# Mutating a minibinder against a FeoA-like protein

The target is a ferrous iron transporter FeoA-like domain-containing protein from Enterococcaceae: MIKLTECRLNHVYEFVSFEGARHYQRHLRHLGLRVGTPVIVLKNDVTQPIIVSFKGTKIGLDQDLAANIRVCEADIEETGHLKKLSDIEIGKIVQVVDFSVKGAVKRRLMDMGMTKGTALKIKSFAPLGDPIEINLRGYDLSLRKAEAALIIVKEV

The starting design is a 66-residue minibinder: GESELERLIREIVERFGGRVRFILDPEVRDTPENRRKVRRFAESIDPDDGDAIWVMFLPPASRRRQ

Predicted starting complex, target first:
Amino acid sequence: MIKLTECRLNHVYEFVSFEGARHYQRHLRHLGLRVGTPVIVLKNDVTQPIIVSFKGTKIGLDQDLAANIRVCEADIEETGHLKKLSDIEIGKIVQVVDFSVKGAVKRRLMDMGMTKGTALKIKSFAPLGDPIEINLRGYDLSLRKAEAALIIVKEV
Amino acid sequence: GESELERLIREIVERFGGRVRFILDPEVRDTPENRRKVRRFAESIDPDDGDAIWVMFLPPASRRRQ
Repeated sequence: MIKLTECRLNHVYEFVSFEGARHYQRHLRHLGLRVGTPVIVLKNDVTQPIIVSFKGTKIGLDQDLAANIRVCEADIEETGHLKKLSDIEIGKIVQVVDFSVKGAVKRRLMDMGMTKGTALKIKSFAPLGDPIEINLRGYDLSLRKAEAALIIVKEV
Repeated sequence: GESELERLIREIVERFGGRVRFILDPEVRDTPENRRKVRRFAESIDPDDGDAIWVMFLPPASRRRQ
């Protein structure tokens, strides 16, 4: 369990708790931040508010408040929600869980940034459904549908 | 009257509409520190990300002697 301010950028975590004044707890809950809610830190310049995303909402938090939010690594071994990346709808954010291949192909995908726990978003499909444009770590990348089919994800 | 902090917040809310929200602590004060935080938050808003909702929580200023 770590502070929100200690998270890796563009990596999926789960909300655990908030340690602070009750009125802030109520507001966080009303924004949809509950135990287990997936949280992604988008930007953390310590001189500015930390920018986080959850449930499609981007939130700027004061650094002192963010330091009171506790998160944990998202549970990537959950099997009931797993899909191929090639089957994910446009606009959905997903977390990389595993690969259906081993060896050199897996290594190549991981070298592109497809590491376990990484957040991805499907941006578009070419007219025939191939290639697929994704956003990964803030960058746009193109994948062949066959490559995307090798990446096991869960929706966040 | 409206404090300088309140005016700054109002201007930002008018600019961004429902895409920005401020959640203020009941003891928040109009201080240079709070005004800086609000200005820096506004500068971090991506005007091209029309689906984002930008929420700032604004705590009381740090207590200081004097």

The target's site centres on a strand running from Thr57 to Leu61. On one side lies a helix bearing His23, Tyr24, His27 and Leu28, and on the other are Gln48, Pro49 and Ile51. The starting binder pairs its second strand with the target's strand and rests its second helix against Pro49 and Asp62. All structures and binding effects here are computed, not measured.

## Step 1: D25L + D49Y

The D25L + D49Y variant is predicted to bind less avidly than the starting design, which stays. In the binder's loops, Asp25 originally hydrogen-bonds to target His23 and Tyr24, and Asp49 forms a salt bridge with target Lys58. The variant cannot be placed reliably, but leucine lacks a polar side chain and tyrosine a charge, so both interactions probably suffer.

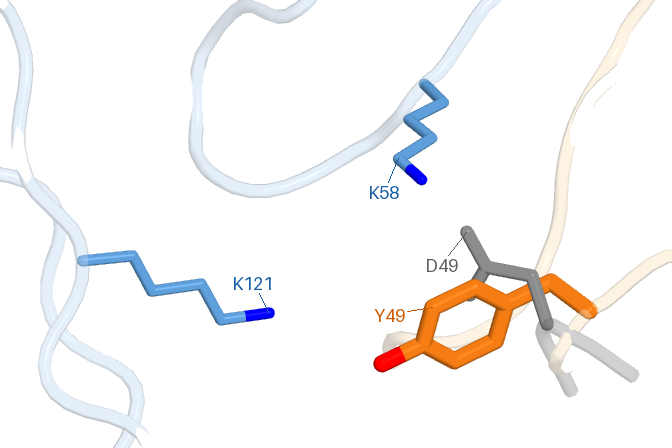
D49Y, with the old side chain in gray, the new one in orange, and target Lys58 and Lys121 in blue. Here and below, any dashes link polar atoms that lie close in one sampled model; only those that persist from model to model count as bonds in the text.

## Step 2: R36E + W54Y

With R36E + W54Y, the binder is expected to bind more tightly, and both mutations are kept. On the binder's strand, Trp54 lies against target Ile51 and Lys58, whereas Tyr54 meets Pro49, Ile51 and Gly60. The smaller ring may fit better, though binder helix position 36, without lasting target contact, could contribute indirectly.

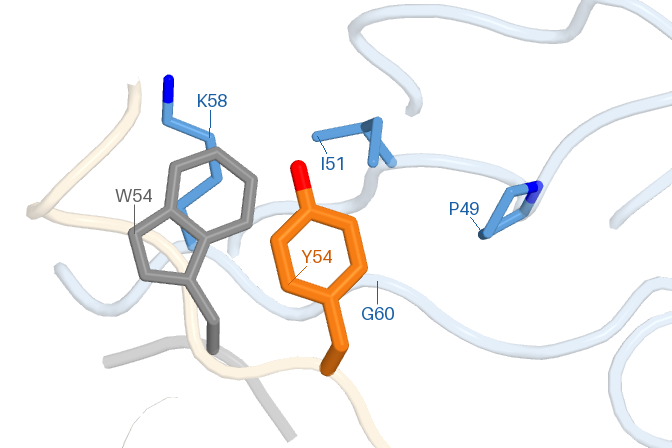
W54Y beside target Pro49, Ile51, Lys58 and Gly60.

## Step 3: I45L + D46E

In the I45L + D46E variant, the predicted interaction is weakened. Neither binder loop position previously holds the target. Glu46 now forms a salt bridge with target Lys58, but the binder shifts and its Ile53 loses a backbone hydrogen bond to target Gly60. The rearrangement may cost more than the charge pair provides.

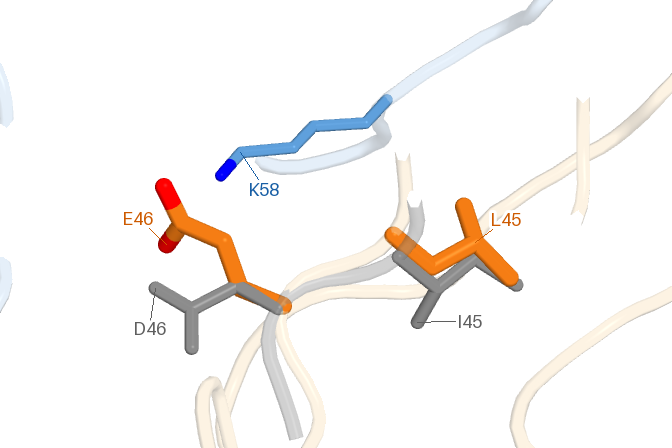
I45L + D46E near target Lys58, with the old binder laid onto the new pose.

## Step 4: E6Q + S44V

Following E6Q + S44V, the binder is predicted to bind more strongly, and the pair carries forward. On its second helix, Ser44 touches only target Gln48. Val44 also reaches Pro49 and Ile51, and its backbone hydrogen-bonds to target Lys43. Covering this nonpolar patch plausibly helps, even though the binder shifts and its Ile53 loses its strand pairing. Binder position 6 makes no steady contact.

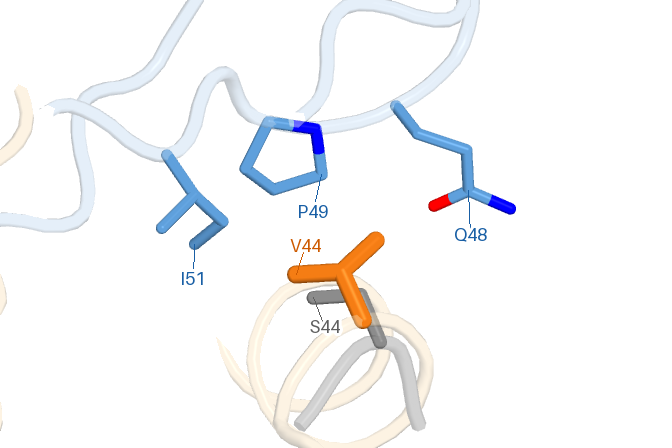
S44V against target Gln48, Pro49 and Ile51, with the old binder laid onto the new pose.

## Step 5: V55S + L58H

Swap in V55S + L58H and the design ends up a much weaker predicted binder. Its loop residue Leu58 nestles among target Tyr24, Asp64 and Leu65, with a backbone hydrogen bond to Asp62. The more polar His58 retains only Tyr24. Binder Ser55 gains a backbone bond to target Gly60, apparently too little compensation.

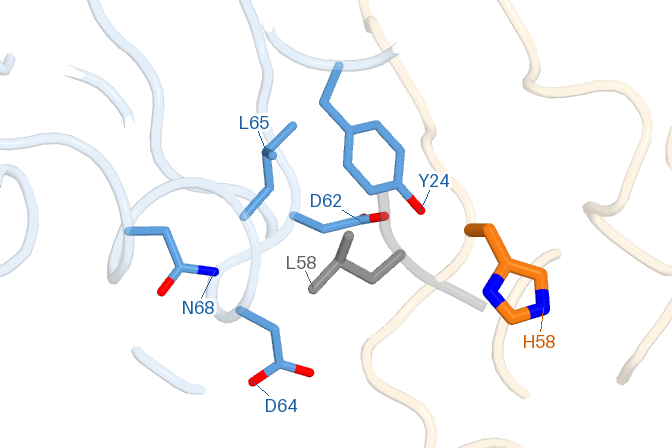
L58H with target Tyr24, Asp62, Asp64 and Leu65.

## Step 6: D25Y + A52T

With D25Y + A52T in place, modelled engagement is better than for the best design so far, and both mutations are adopted. Like Asp25, binder Tyr25 lies against target His23 and Tyr24, but it trades a backbone hydrogen bond to Tyr24 for bonds to His27 and the His23 backbone. Binder position 52 only grazes target Lys58 either way. Neither mutation can be credited alone.

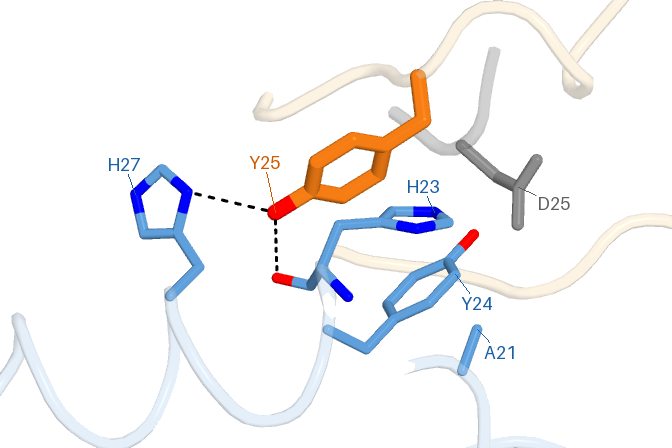
D25Y beside target His23, Tyr24 and His27.

## Step 7: D46E + D51E

The D46E + D51E variant is predicted to bind less avidly than the best design so far. Binder Glu46 gains a salt bridge to target Lys43, and Glu51 preserves Asp51's bridge to target Lys58. However, binder Asp48 replaces Asp49 at Lys58, and binder Ile53 leaves target Ile51. The longer side chains may unsettle this acidic loop.

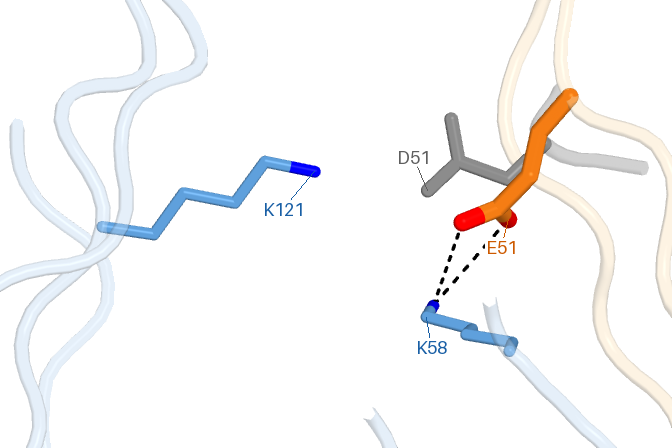
D51E near target Lys58 and Lys121.

## Step 8: Y25D + D46E

With Y25D + D46E, the binder is expected to bind far less tightly. Its Asp25 touches only target His23, giving up tyrosine's contacts with Tyr24 and His27, while Glu46 finds no steady partner. The pose also shifts, costing the binder's helix contacts with target Gln48, Pro49 and Leu61.

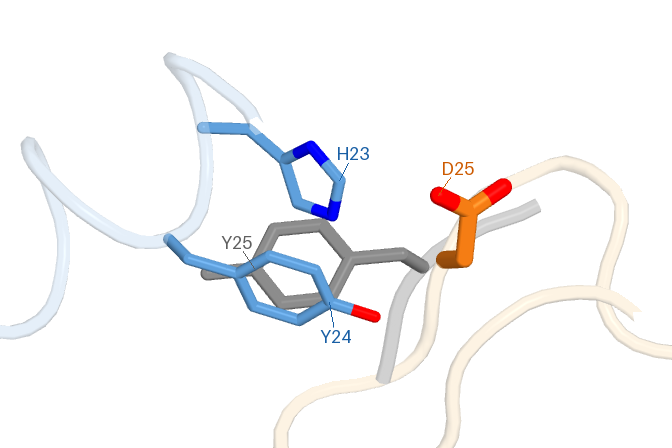
Y25D by target His23 and Tyr24, with the old binder laid onto the new pose.

## Step 9: D51A + M56W

In the D51A + M56W variant, the computed interaction is greatly weakened, and no dependable pose emerges. Alanine removes the charge that binder Asp51 offers target Lys58. Binder Met56 sits against target Tyr24, His27 and Leu28 while its backbone pairs with Gly60 and Asp62, and tryptophan may be too bulky there.

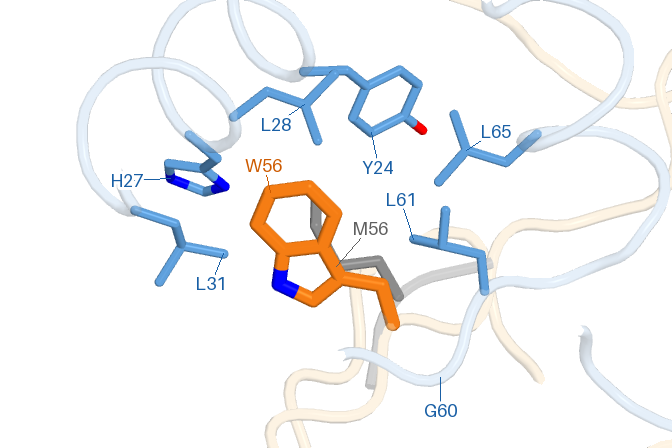
M56W among target Tyr24, His27, Leu28 and Gly60.

## Step 10: E27Y + F41S

Following E27Y + F41S, the binder is predicted to bind much more weakly. Its helix residue Phe41 spans target Pro49, Gly60, Leu61 and Asp62, whereas the small serine reaches only Pro49. Binder Tyr27 also loses Glu27's hydrogen bond to target His23. The pose shifts, perhaps because the helix has lost an anchor.

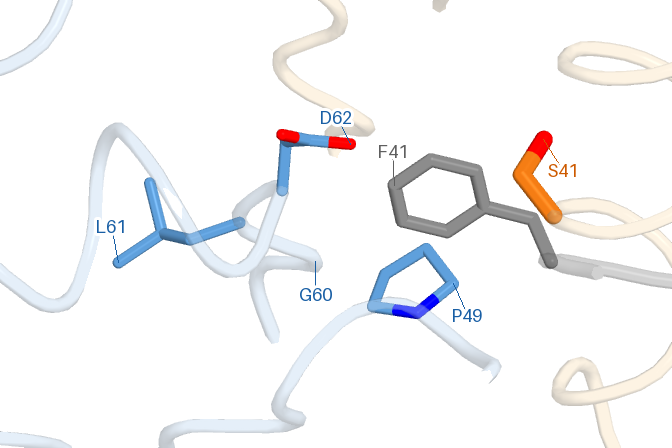
F41S against target Pro49, Gly60, Leu61 and Asp62.

## Step 11: V44S + F57L

Swap in V44S + F57L and predicted binding ends up far weaker, with the pose uncertain. Serine removes the nonpolar surface that binder Val44 presents to target Pro49 and Ile51. Leucine replaces binder Phe57, which leans on target Asp62 and bonds through its backbone to Tyr24. Either change could matter.

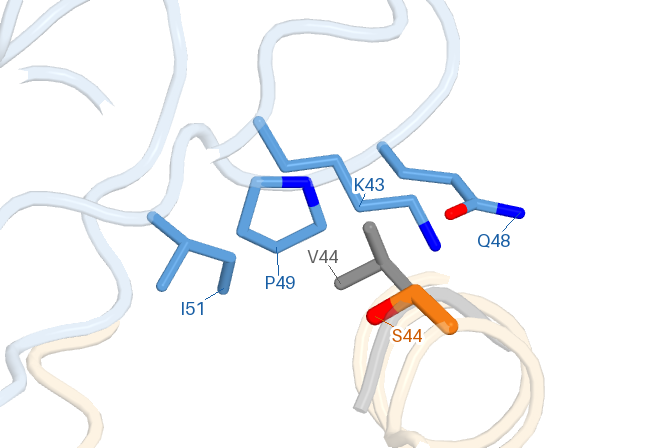
V44S near target Lys43, Gln48, Pro49 and Ile51.

## Step 12: D51W + F57K

With D51W + F57K in place, modelled engagement is far worse than for the best design so far. The binder gives up both Asp51's charge beside target Lys58 and Phe57's ring beside target Asp62. Lysine could in principle pair with Asp62, but there is no trustworthy pose to support that.

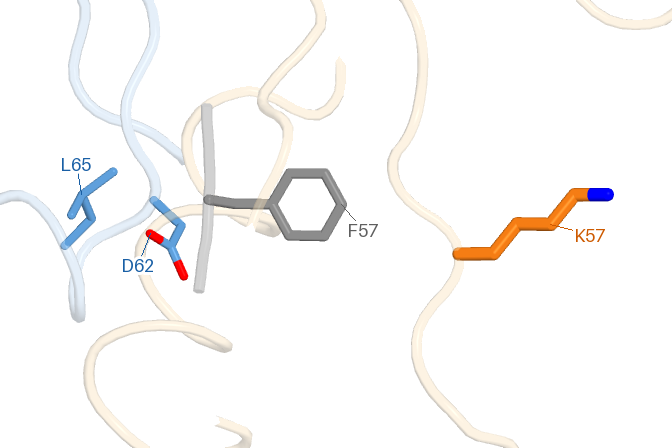
F57K near target Asp62 and Leu65, with the variant laid onto the earlier design's pose.

## Step 13: I53E + Y54W

The I53E + Y54W variant is predicted to bind far less avidly than the best design so far. Binder Ile53 rests on target Ile51, Lys58 and Ile59, while Tyr54 by now meets target Leu31 and Thr57 and pairs with the Lys58 and Gly60 backbones. In the shifted variant, both replacements contact only Lys58. A charge and a larger ring probably fit this largely nonpolar seam poorly.

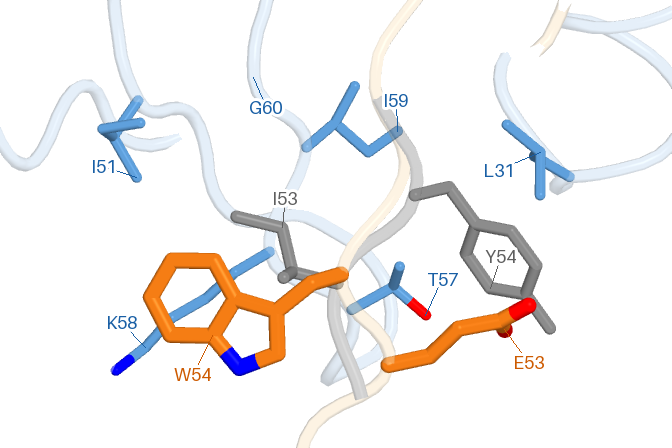
I53E + Y54W with target Leu31, Ile51 and Thr57 through Gly60.

## Step 14: V28I + F57V

With V28I + F57V, the binder is expected to bind less tightly. Its Val57 keeps the backbone hydrogen bond to target Tyr24 but loses phenylalanine's contact with Asp62, and binder Met56 loses its backbone bond to that aspartate. Binder Ile28 gives up only a glancing contact with Tyr24, so the missing ring is a plausible cause.

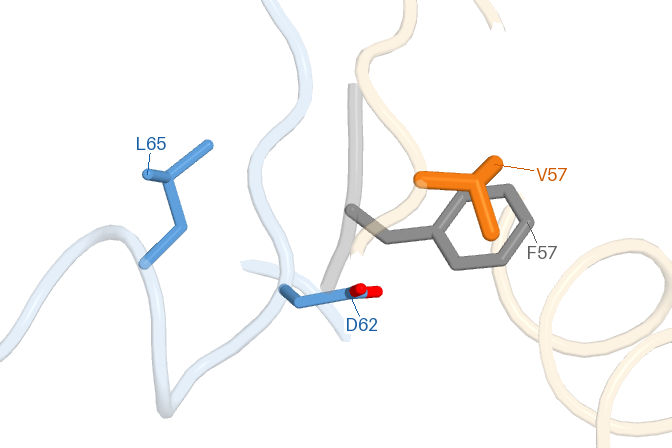
F57V beside target Asp62 and Leu65.

## Step 15: Y25D + N34S

In the Y25D + N34S variant, the predicted interaction is strengthened, and both mutations are kept. Binder Asp25 loses tyrosine's bond to target His27 but hydrogen-bonds to His23 and Tyr24, and neighbouring binder Pro26 settles against His23. Binder helix position 34 has no steady contact before or after. Y25D also appears in step 8, so the accompanying mutation seems to matter, for reasons the contacts leave unclear.

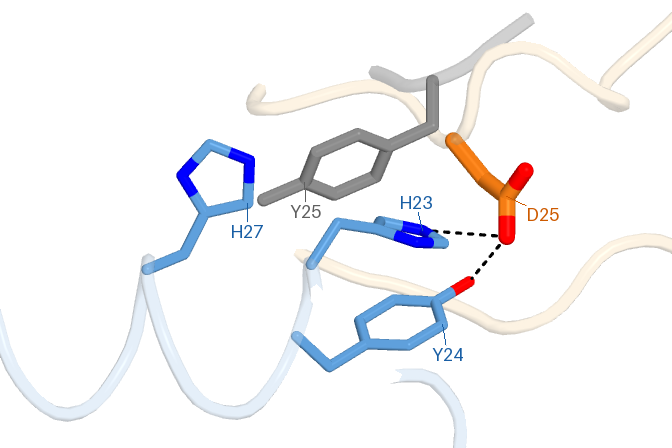
Y25D with target His23, Tyr24 and His27.

## Step 16: V44F + D49E

Following V44F + D49E, the binder is predicted to bind much more weakly. Its Glu49 preserves the salt bridge to target Lys58, but Phe44 loses valine's contacts with target Lys43 and Ile51. Binder Arg40 also lets go of target Thr47 and Pro49, suggesting that the ring is too large for this patch.

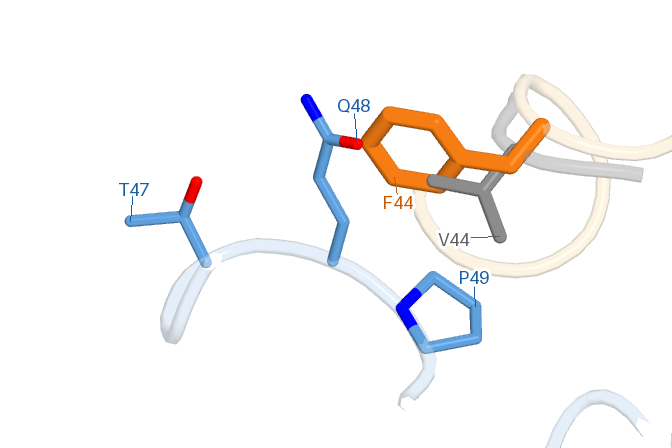
V44F by target Thr47, Gln48 and Pro49, with the old binder laid onto the new pose.

## Step 17: D25V + M56Y

Swap in D25V + M56Y and the design ends up a weaker predicted binder. Its Tyr56 keeps methionine's contacts and adds target Tyr24, His27 and Ile59. Binder Val25, however, touches target His23 and Tyr24 without aspartate's hydrogen bonds, and binder Pro26 and Leu58 lose their hold on that helix. These losses may outweigh the gains.

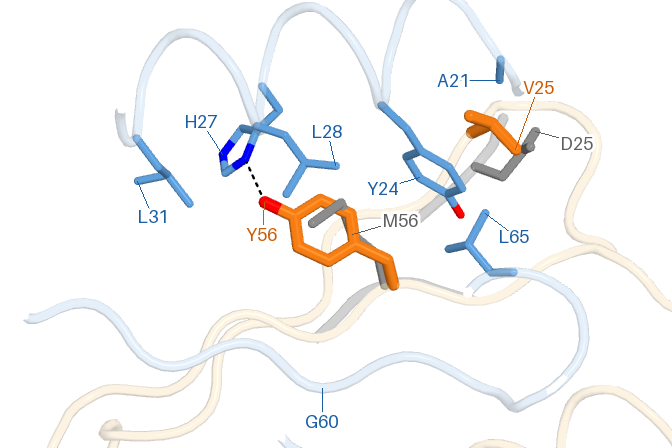
D25V + M56Y among target Tyr24, His27, Leu28 and Gly60.

## Step 18: D25V + F57L

With D25V + F57L in place, modelled engagement is far worse than for the best design so far. Binder Val25 again forfeits the hydrogen bonds to target His23 and Tyr24. Binder Leu57 only brushes target Asp62, and Met56 loses its backbone bond there, echoing step 14.

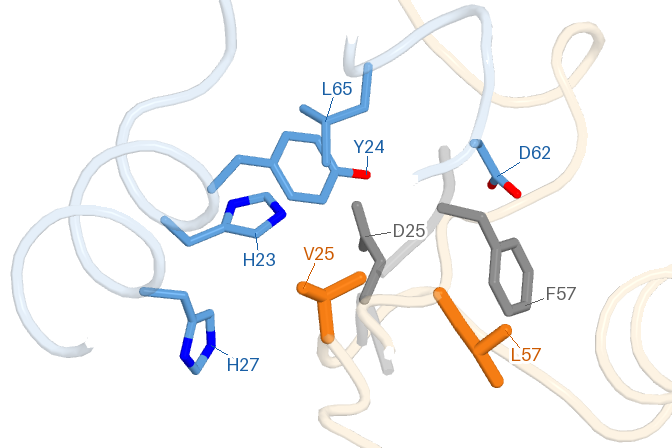
D25V + F57L with target His23, Tyr24, His27, Asp62 and Leu65.

## The final design

The overall best comes from step 15 and is predicted to bind far better than the start, with a confidently modelled interface. It carries E6Q + N34S + R36E + S44V + A52T + W54Y, with position 25 back at aspartate.

Its sequence is: GESELQRLIREIVERFGGRVRFILDPEVRDTPESREKVRRFAEVIDPDDGDTIYVMFLPPASRRRQ

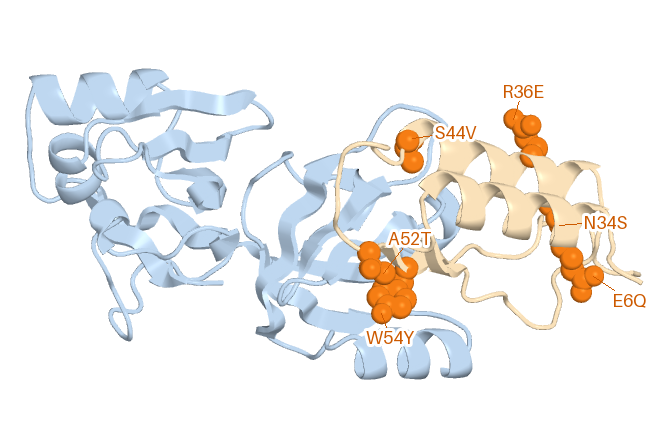
The final complex, with the target pale blue, the binder pale orange and side chains that differ from the start as orange spheres.

## What this target wants from a binder

Because the mutations come in pairs, individual preferences are inferences. The predictions favor a binder strand that pairs with the target backbone through Tyr54 and Met56, with nonpolar Ile53 against target Ile51 and Ile59. Just beyond it, they favor an aromatic Phe57 at target Asp62 and an aliphatic Leu58 at target Tyr24 and Leu65.

On the binder's helix, they favor a broad Phe41 and a compact, nonpolar Val44 around target Pro49. In its loops, they favor acidic Asp49 and Asp51 near target Lys58, and a hydrogen-bonding aspartate or tyrosine at position 25, facing target His23 and Tyr24.

The predictions argue against an aliphatic residue at binder position 25, glutamate at 46 or 53, a bulky ring at 44 or 56, tryptophan at 54, and losing the ring at 41 or 57. They also favor preserving the existing fit over adding a salt bridge that disturbs it.